# Mutations in a minibinder directed at an RTX toxin-activating lysine-acyltransferase

The target is the RTX toxin-activating lysine-acyltransferase of *Candidatus* Rhodobacter lobularis.

Target sequence: MSFLYLRSGRHQNEPLKQIRRLIQPPVDLGFYKILELDGVPRAAVLWAFLNPETEHDLVHHGRILPKSWLSGDRMWIVEIIAPYNQQLGATAMNWLRRAVPEDVKRVRYMRTTPGRQNRIVEVSRGPGAIRGAKVISPADL

Starting binder sequence: QPYIDYKKMSRKERKKALKENKKELRRTEKEVKKWERKFKKEGSDEVEDTLDAYKSFRTMYQNNIKELEDLLQ

Here is the predicted structure of the unmutated complex.
Amino acid sequence: MSFLYLRSGRHQNEPLKQIRRLIQPPVDLGFYKILELDGVPRAAVLWAFLNPETEHDLVHHGRILPKSWLSGDRMWIVEIIAPYNQQLGATAMNWLRRAVPEDVKRVRYMRTTPGRQNRIVEVSRGPGAIRGAKVISPADL
Amino acid sequence: QPYIDYKKMSRKERKKALKENKKELRRTEKEVKKWERKFKKEGSDEVEDTLDAYKSFRTMYQNNIKELEDLLQ
């Protein structure tokens, strides 16, 4: 986990102690997965199950308190750590399709782009399938 | 713990999975075309984000089909 995090250009300037504090709660819960391409680790996914209050804090304040990574039933992919970002979306979606329990019907993640407002994508699931996606405004959360 | 592993499936199960992935690919390709048309017309961030998601789904199903075809050779 920390190895992939340090290779990500997004987080290279952060102190190592802060990086460990950010990733330790999902690691302790087992809410992470190393994604491989051709048998080589290329990315890591961190997730959480949030209540509405923690979802609001994530969307508007960019944080999840350590105690709140398992606070409810709203699944979020909180972070994708990917220093070499080819085909990552398909690999993450295949992981979501194949390995996440079928009773999790919706998964959200945030898109961040410099100079643009943050946007939320919600992926819907069905039996053995990814059914669709829609964009949710942060103002609605 | 549901786990989909095509290497552990029988030949019959692989053929069924191949048909289902092809069905989902066709559905997903229609969504990609729909959202590509919307993007050319509007070009908004929300339309782009939705299109990118469907493109990821398309690639996922293509990869699964390739894997199943290789196993069924």

All structures and binding effects described here, however plausible, are computed rather than measured.

## Valine in place of Ile4, aspartate in place of Glu67

This mutant's predicted grip on the target is far looser than before. In the parent sequence, binder loop residue Ile4 rests against target Arg98 and shares a backbone hydrogen bond with it, while Glu67 in the binder's second helix forms a salt bridge to the same arginine. Neither shorter replacement keeps a steady contact, suggesting that reach matters here.

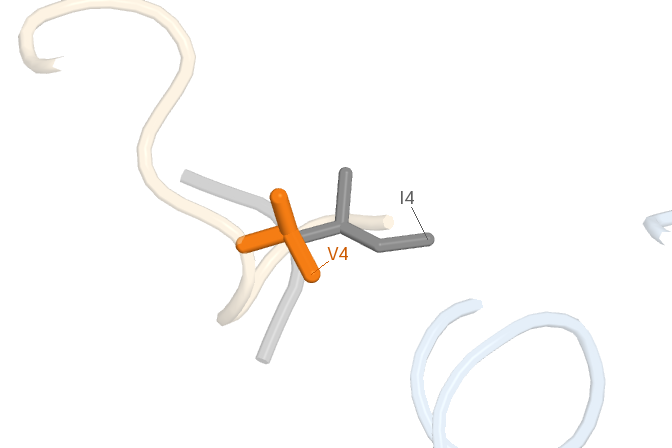
Valine in place of Ile4, with no target residue near enough to draw; close-ups show old side chains in gray, new ones in orange and target residues in blue. These views use one predicted model apiece and draw its polar contacts as dashes; the text follows the consensus of the predictions, so the two can differ.

## Phenylalanine in place of Asn21, asparagine in place of Ser56

One would expect this mutant to bind about as tightly as the parent sequence. Phe21, in the first helix, lies against target Arg97, which asparagine only grazes, and Asn56 sits on target Gly89 as serine does. The added packing brings no evident benefit, and neither mutation is kept.

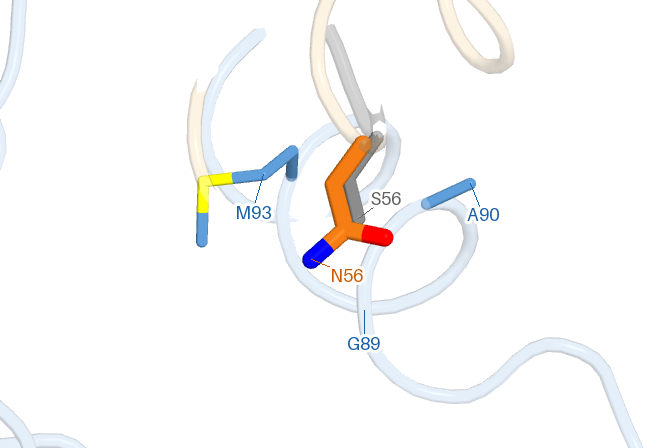
Asparagine in place of Ser56, with target Gly89, Ala90 and Met93.

## Glutamate in place of Ile4, serine in place of Glu24

The model expects binding to fall sharply, and finds no reliable arrangement of the complex. Glu24, in the first helix, normally touches target Ala129 and pairs with Arg131. Serine cannot supply that charge, and glutamate may be a poor substitute for isoleucine's nonpolar packing.

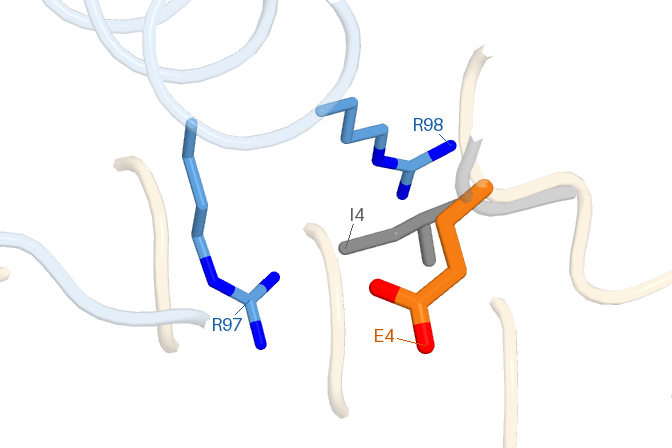
Glutamate in place of Ile4, overlaid on the parent complex near target Arg97 and Arg98.

## Methionine in place of Ile4, valine in place of Glu24

Set against the parent sequence, this mutant's computed binding is far inferior, and its placement is uncertain. Position 4 stays hydrophobic, but the salt bridge to target Arg131 is again impossible. Either mutation could be responsible.

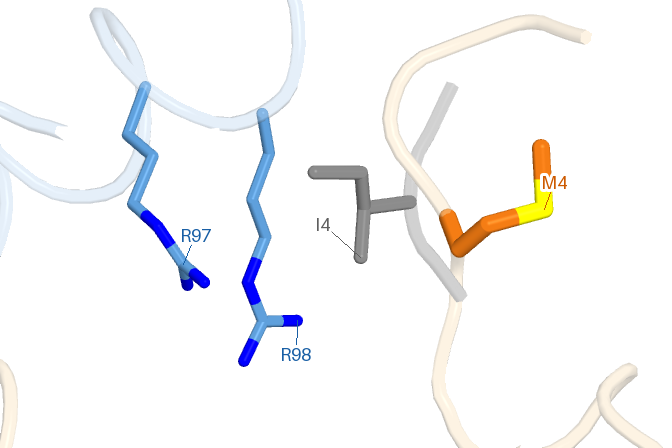
Methionine in place of Ile4, overlaid on the parent complex near target Arg97 and Arg98.

## Phenylalanine in place of Asn21, isoleucine in place of Met60

Predicted association is strongly disfavored relative to the parent sequence, with no dependable docking. Met60, in the second helix, nestles among target Ala90, Met93, Asn94, Arg97 and Ile130. Because Phe21 appears tolerated in an earlier mutant, suspicion falls on isoleucine, which is shorter and less flexible than methionine.

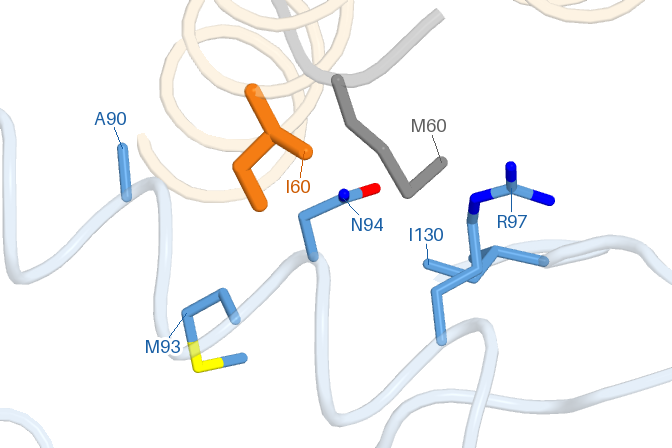
Isoleucine in place of Met60, with target Ala90, Met93, Asn94, Arg97 and Ile130.

## Glutamine in place of Ile4, threonine in place of Glu67

The predicted binding outlook is strongly negative. Both original contacts with target Arg98 disappear, and Gln4 merely brushes target Asp38 and Gly39. Binder Tyr6 also lets go of the target. A new salt bridge from binder Asp5 to Arg98 apparently cannot compensate.

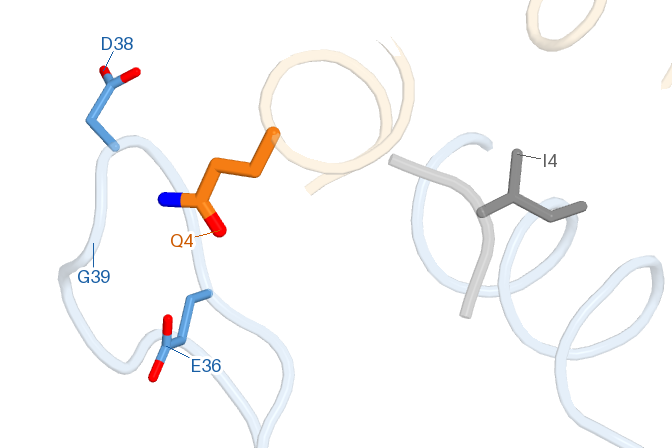
Glutamine in place of Ile4, with target Glu36, Asp38 and Gly39.

## Valine in place of Asp45, leucine in place of Glu67

The modelled grip is much looser than before, and no credible complex emerges. Asp45 and Glu67 pair with target Arg116 and Arg98 from opposite ends of the second helix. Hydrophobic replacements cannot form these salt bridges, which may leave both ends unanchored.

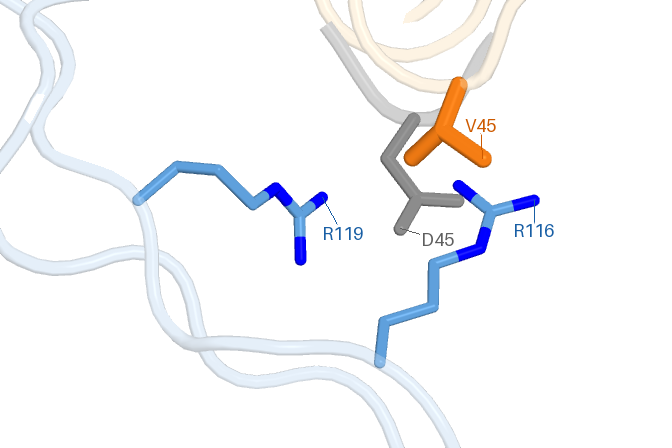
Valine in place of Asp45, with target Arg116 and Arg119.

## Aspartate in place of Tyr6, leucine in place of Ala53

One would expect far weaker binding than with the parent sequence. Tyr6 hydrogen-bonds to target Arg97 and lies against Arg98, whereas aspartate holds neither despite its complementary charge. Leu53 fills more space against target Val121 and Ala133, but the binder shifts, losing its Ile4 contacts and Glu24 salt bridge.

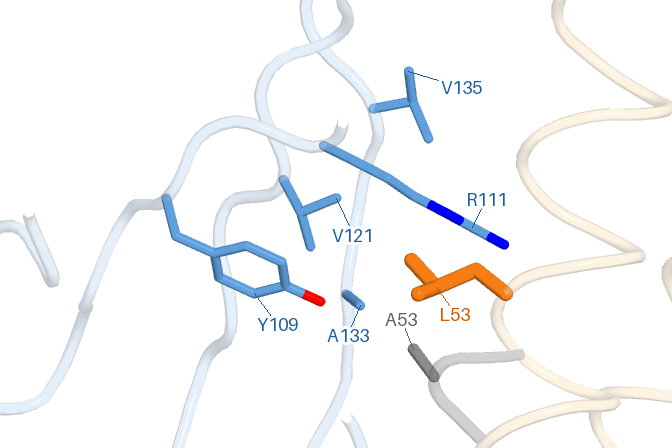
Leucine in place of Ala53, with target Tyr109, Arg111, Val121, Ala133 and Val135.

## Asparagine in place of Glu48, tryptophan in place of Phe57

The model expects a steep fall in binding and cannot place the binder with confidence. Phe57 occupies a nonpolar patch formed by target Met93, Val123, Ile130, Gly132 and Ala133, where tryptophan may be too bulky. Asn48 also removes a charge that pairs with target Arg116.

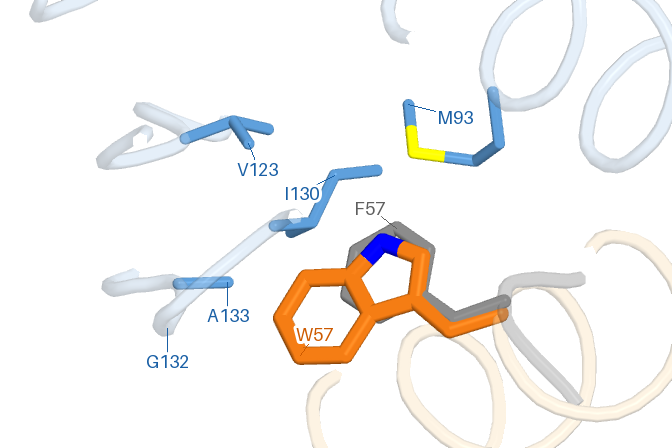
Tryptophan in place of Phe57, with target Met93, Val123, Ile130, Gly132 and Ala133.

## Leucine in place of Ile4, isoleucine in place of Met60

Computed binding is far inferior to that of the parent sequence, again without a trustworthy complex. Both mutations preserve hydrophobicity, so side-chain shape probably matters, whether beside target Arg98 or in the site around target Met93.

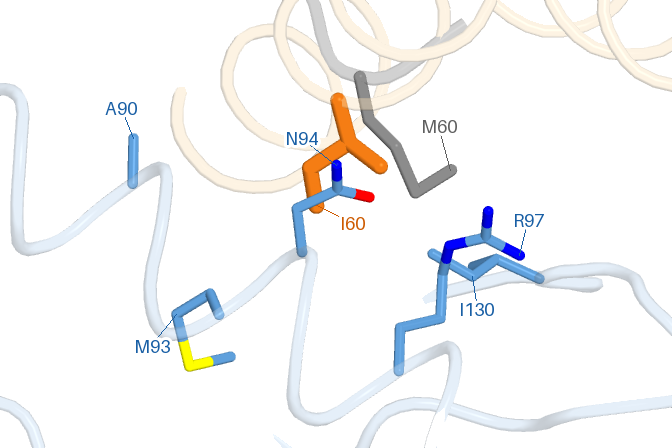
Isoleucine in place of Met60, with target Ala90, Met93, Asn94, Arg97 and Ile130.

## Leucine in place of Tyr6, proline in place of Ala53

Association is predicted to be heavily disfavored. Leu6 lacks tyrosine's hydroxyl and scarcely reaches target Arg98. Pro53 contacts target Ala133 but may distort the second helix, where Glu46 loses its packing on target Val135 and Glu48 its salt bridge to target Arg116.

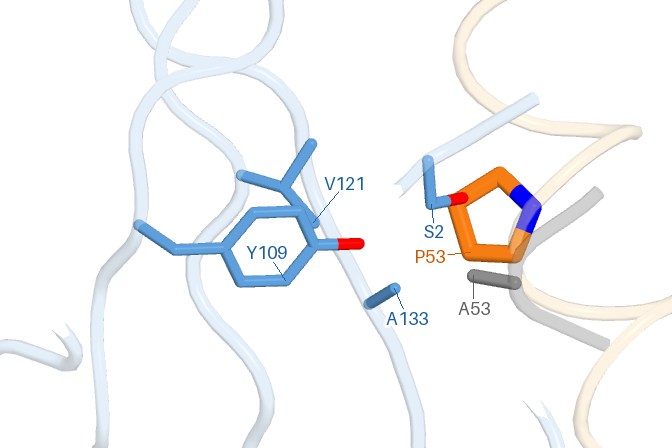
Proline in place of Ala53, with target Ser2, Tyr109, Val121 and Ala133.

## Valine in place of Thr50, aspartate in place of Ser56

The predicted binding outlook is positive, and this mutant becomes the parent sequence. In the second helix, Thr50 only skims target Ala133 and Val135, whereas valine settles against Lys134. Asp56 stays on target Gly89. Nonpolar packing or extra negative charge facing an arginine-rich surface could each explain the gain.

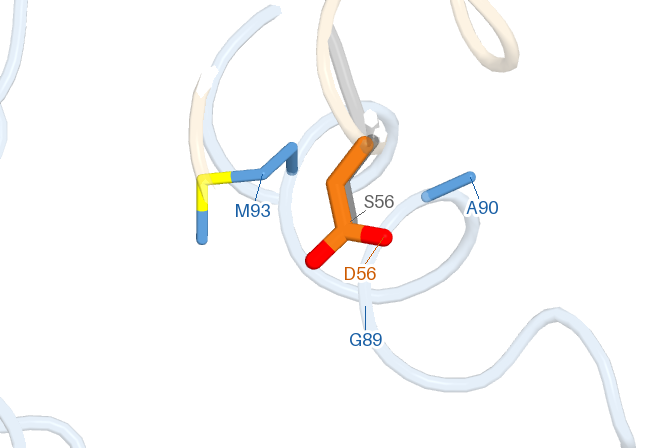
Aspartate in place of Ser56, with target Gly89, Ala90 and Met93.

## Phenylalanine in place of Tyr3, methionine in place of Ile4

The predicted grip is looser than that of the new parent sequence. Phe3 preserves tyrosine's packing on target Arg98 and Ala99, and Met4 retains both packing and backbone hydrogen bonding with Arg98. The contacts do not explain the decline.

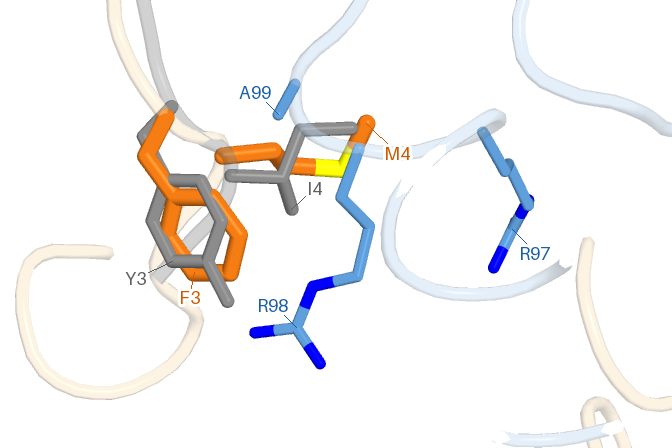
Phenylalanine in place of Tyr3 and methionine in place of Ile4, with target Arg97, Arg98 and Ala99.

## Tryptophan in place of Gln1, glutamine in place of Met60

One would expect much weaker binding, and the binder's position is unresolved. Gln1 has only a glancing contact with target Pro101 to lose. The likelier cost is a polar amide facing target Met93 and Ile130, although the bulky tryptophan may contribute.

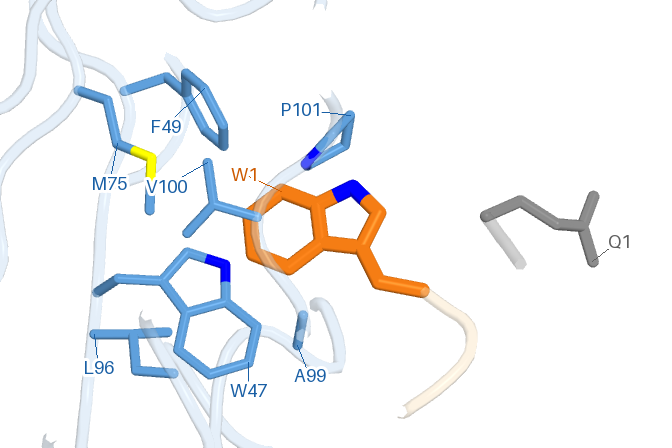
Tryptophan in place of Gln1, with nearby target residues including Ala99, Val100 and Pro101.

## Valine in place of Asp49, valine in place of Met60

The model expects binding to fall. Val49, in the second helix, touches target Arg111, Arg119 and Val135 but forfeits aspartate's salt bridges to both arginines. Val60 contacts target Ala90, Met93 and Asn94, yet no longer reaches Arg97 or Ile130. Both losses plausibly count.

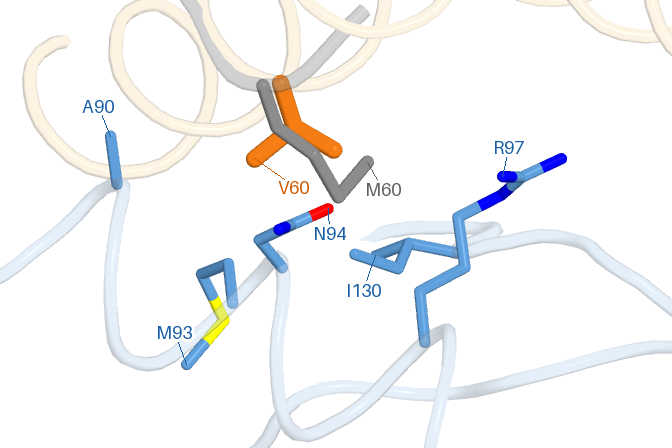
Valine in place of Met60, with target Ala90, Met93, Asn94, Arg97 and Ile130.

## Isoleucine in place of Tyr6, arginine in place of Tyr61

Against the parent sequence, computed binding is greatly inferior, with no convincing docked structure. Tyr61, in the second helix, hydrogen-bonds to the backbone of target Ile130. Arginine there may be repelled by target Arg97, while Ile6 removes the ring that lies against target Arg98.

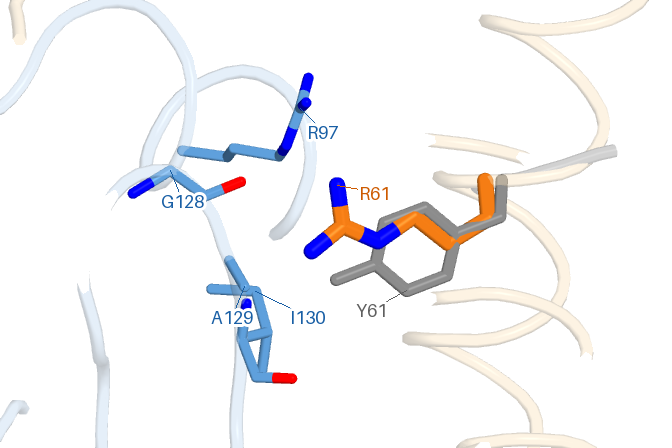
Arginine in place of Tyr61, overlaid on the parent complex near target Arg97, Gly128, Ala129 and Ile130.

## Asparagine in place of Asp45, leucine in place of Met60

Predicted association is strongly disfavored, and the complex is poorly defined. Although both mutations are conservative, asparagine lacks the charge to pair with target Arg116, and branched leucine may not match methionine's fit against target Met93 and Ile130.

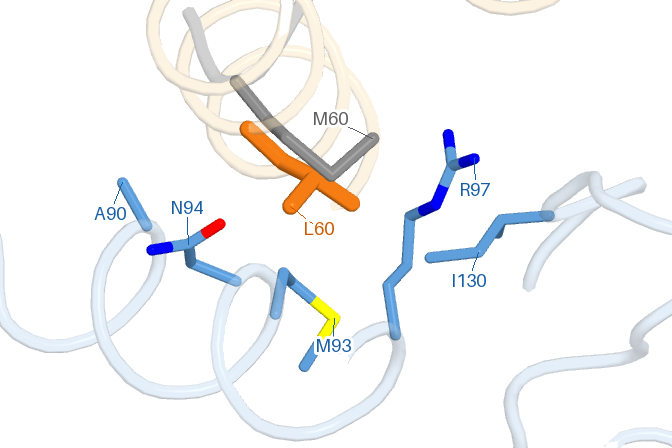
Leucine in place of Met60, with target Ala90, Met93, Asn94, Arg97 and Ile130.

## Isoleucine in place of Thr28, threonine in place of Asn64

The predicted outlook for binding is positive, and both mutations join the parent sequence. Ile28, in the first helix, lightly touches target Ile130 and Arg131, where threonine has no steady contact. Thr64 trades asparagine's hydrogen bonds with target Asn94 and Arg98 for one with Arg97, which binder Asn21 now also engages. Better coordination of Arg97 may help, but neither mutation is tested alone.

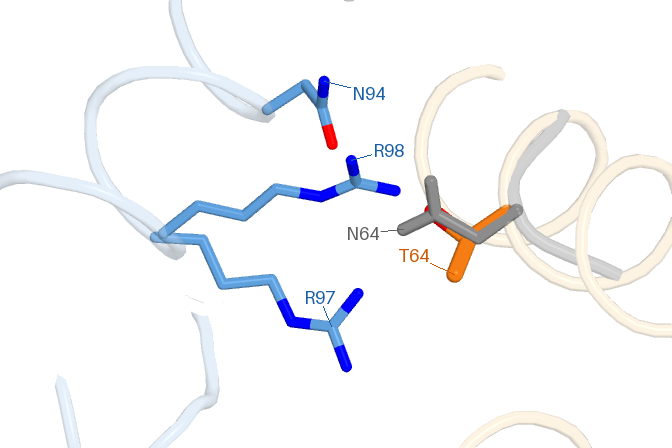
Threonine in place of Asn64, with target Asn94, Arg97 and Arg98.

## Tyrosine in place of Met60, isoleucine in place of Tyr61

The modelled grip is far looser than before. Tyr60 keeps most of methionine's neighbors, losing only target Ala90. Ile61 gives up both the packing on target Arg97 and the hydrogen bond to target Ile130, and binder Glu24 loses its salt bridge. The missing Tyr61 contacts are a plausible cause, though Tyr60 may also fit poorly.

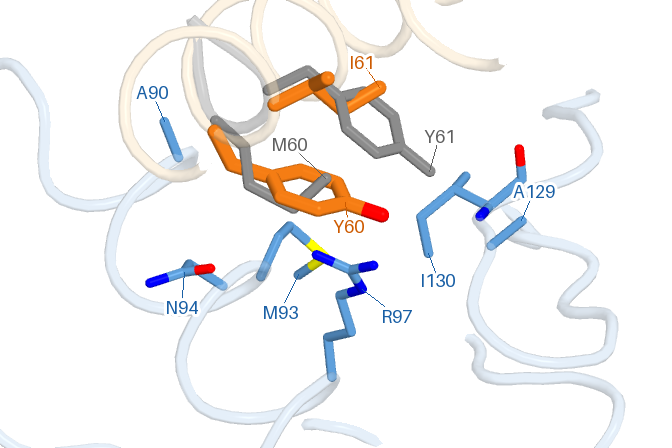
Tyrosine in place of Met60 and isoleucine in place of Tyr61, with target residues including Met93, Arg97 and Ile130.

## Final design and what the predictions favor

The best design carries isoleucine in place of Thr28, valine in place of Thr50, aspartate in place of Ser56 and threonine in place of Asn64. It is predicted to bind far better than the starting binder, with a confidently modelled interface.

Final binder sequence: QPYIDYKKMSRKERKKALKENKKELRRIEKEVKKWERKFKKEGSDEVEDVLDAYKDFRTMYQNTIKELEDLLQ

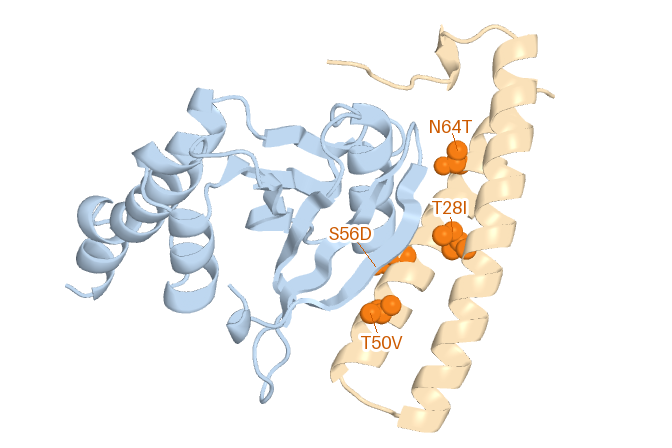
The final complex, with the target in pale blue, the binder in pale orange and side chains that differ from the start as orange spheres.

Because every mutant carries two mutations, preferences at single positions are inferences. The predictions favor a core of binder Phe57 and flexible Met60 against target Met93 and Ile130, with Tyr61 hydrogen-bonding to the target backbone. Around it, they favor acidic side chains facing the target's arginines: Asp45 and Glu48 at Arg116, Asp49 and Asp52 at Arg111, Asp49 also at Arg119, Glu24 at Arg131 and Glu67 at Arg98. Binder Ile4 and aromatic Tyr6 help hold target Arg98.

The predicted gains come at the margins, from pairs that combine a branched nonpolar residue at binder position 28 or 50 with a small polar or acidic one at 64 or 56. The predictions argue against neutralizing the salt-bridging acids, reshaping the core, enlarging Ala53, or replacing Ile4 or Tyr6, even with similar side chains.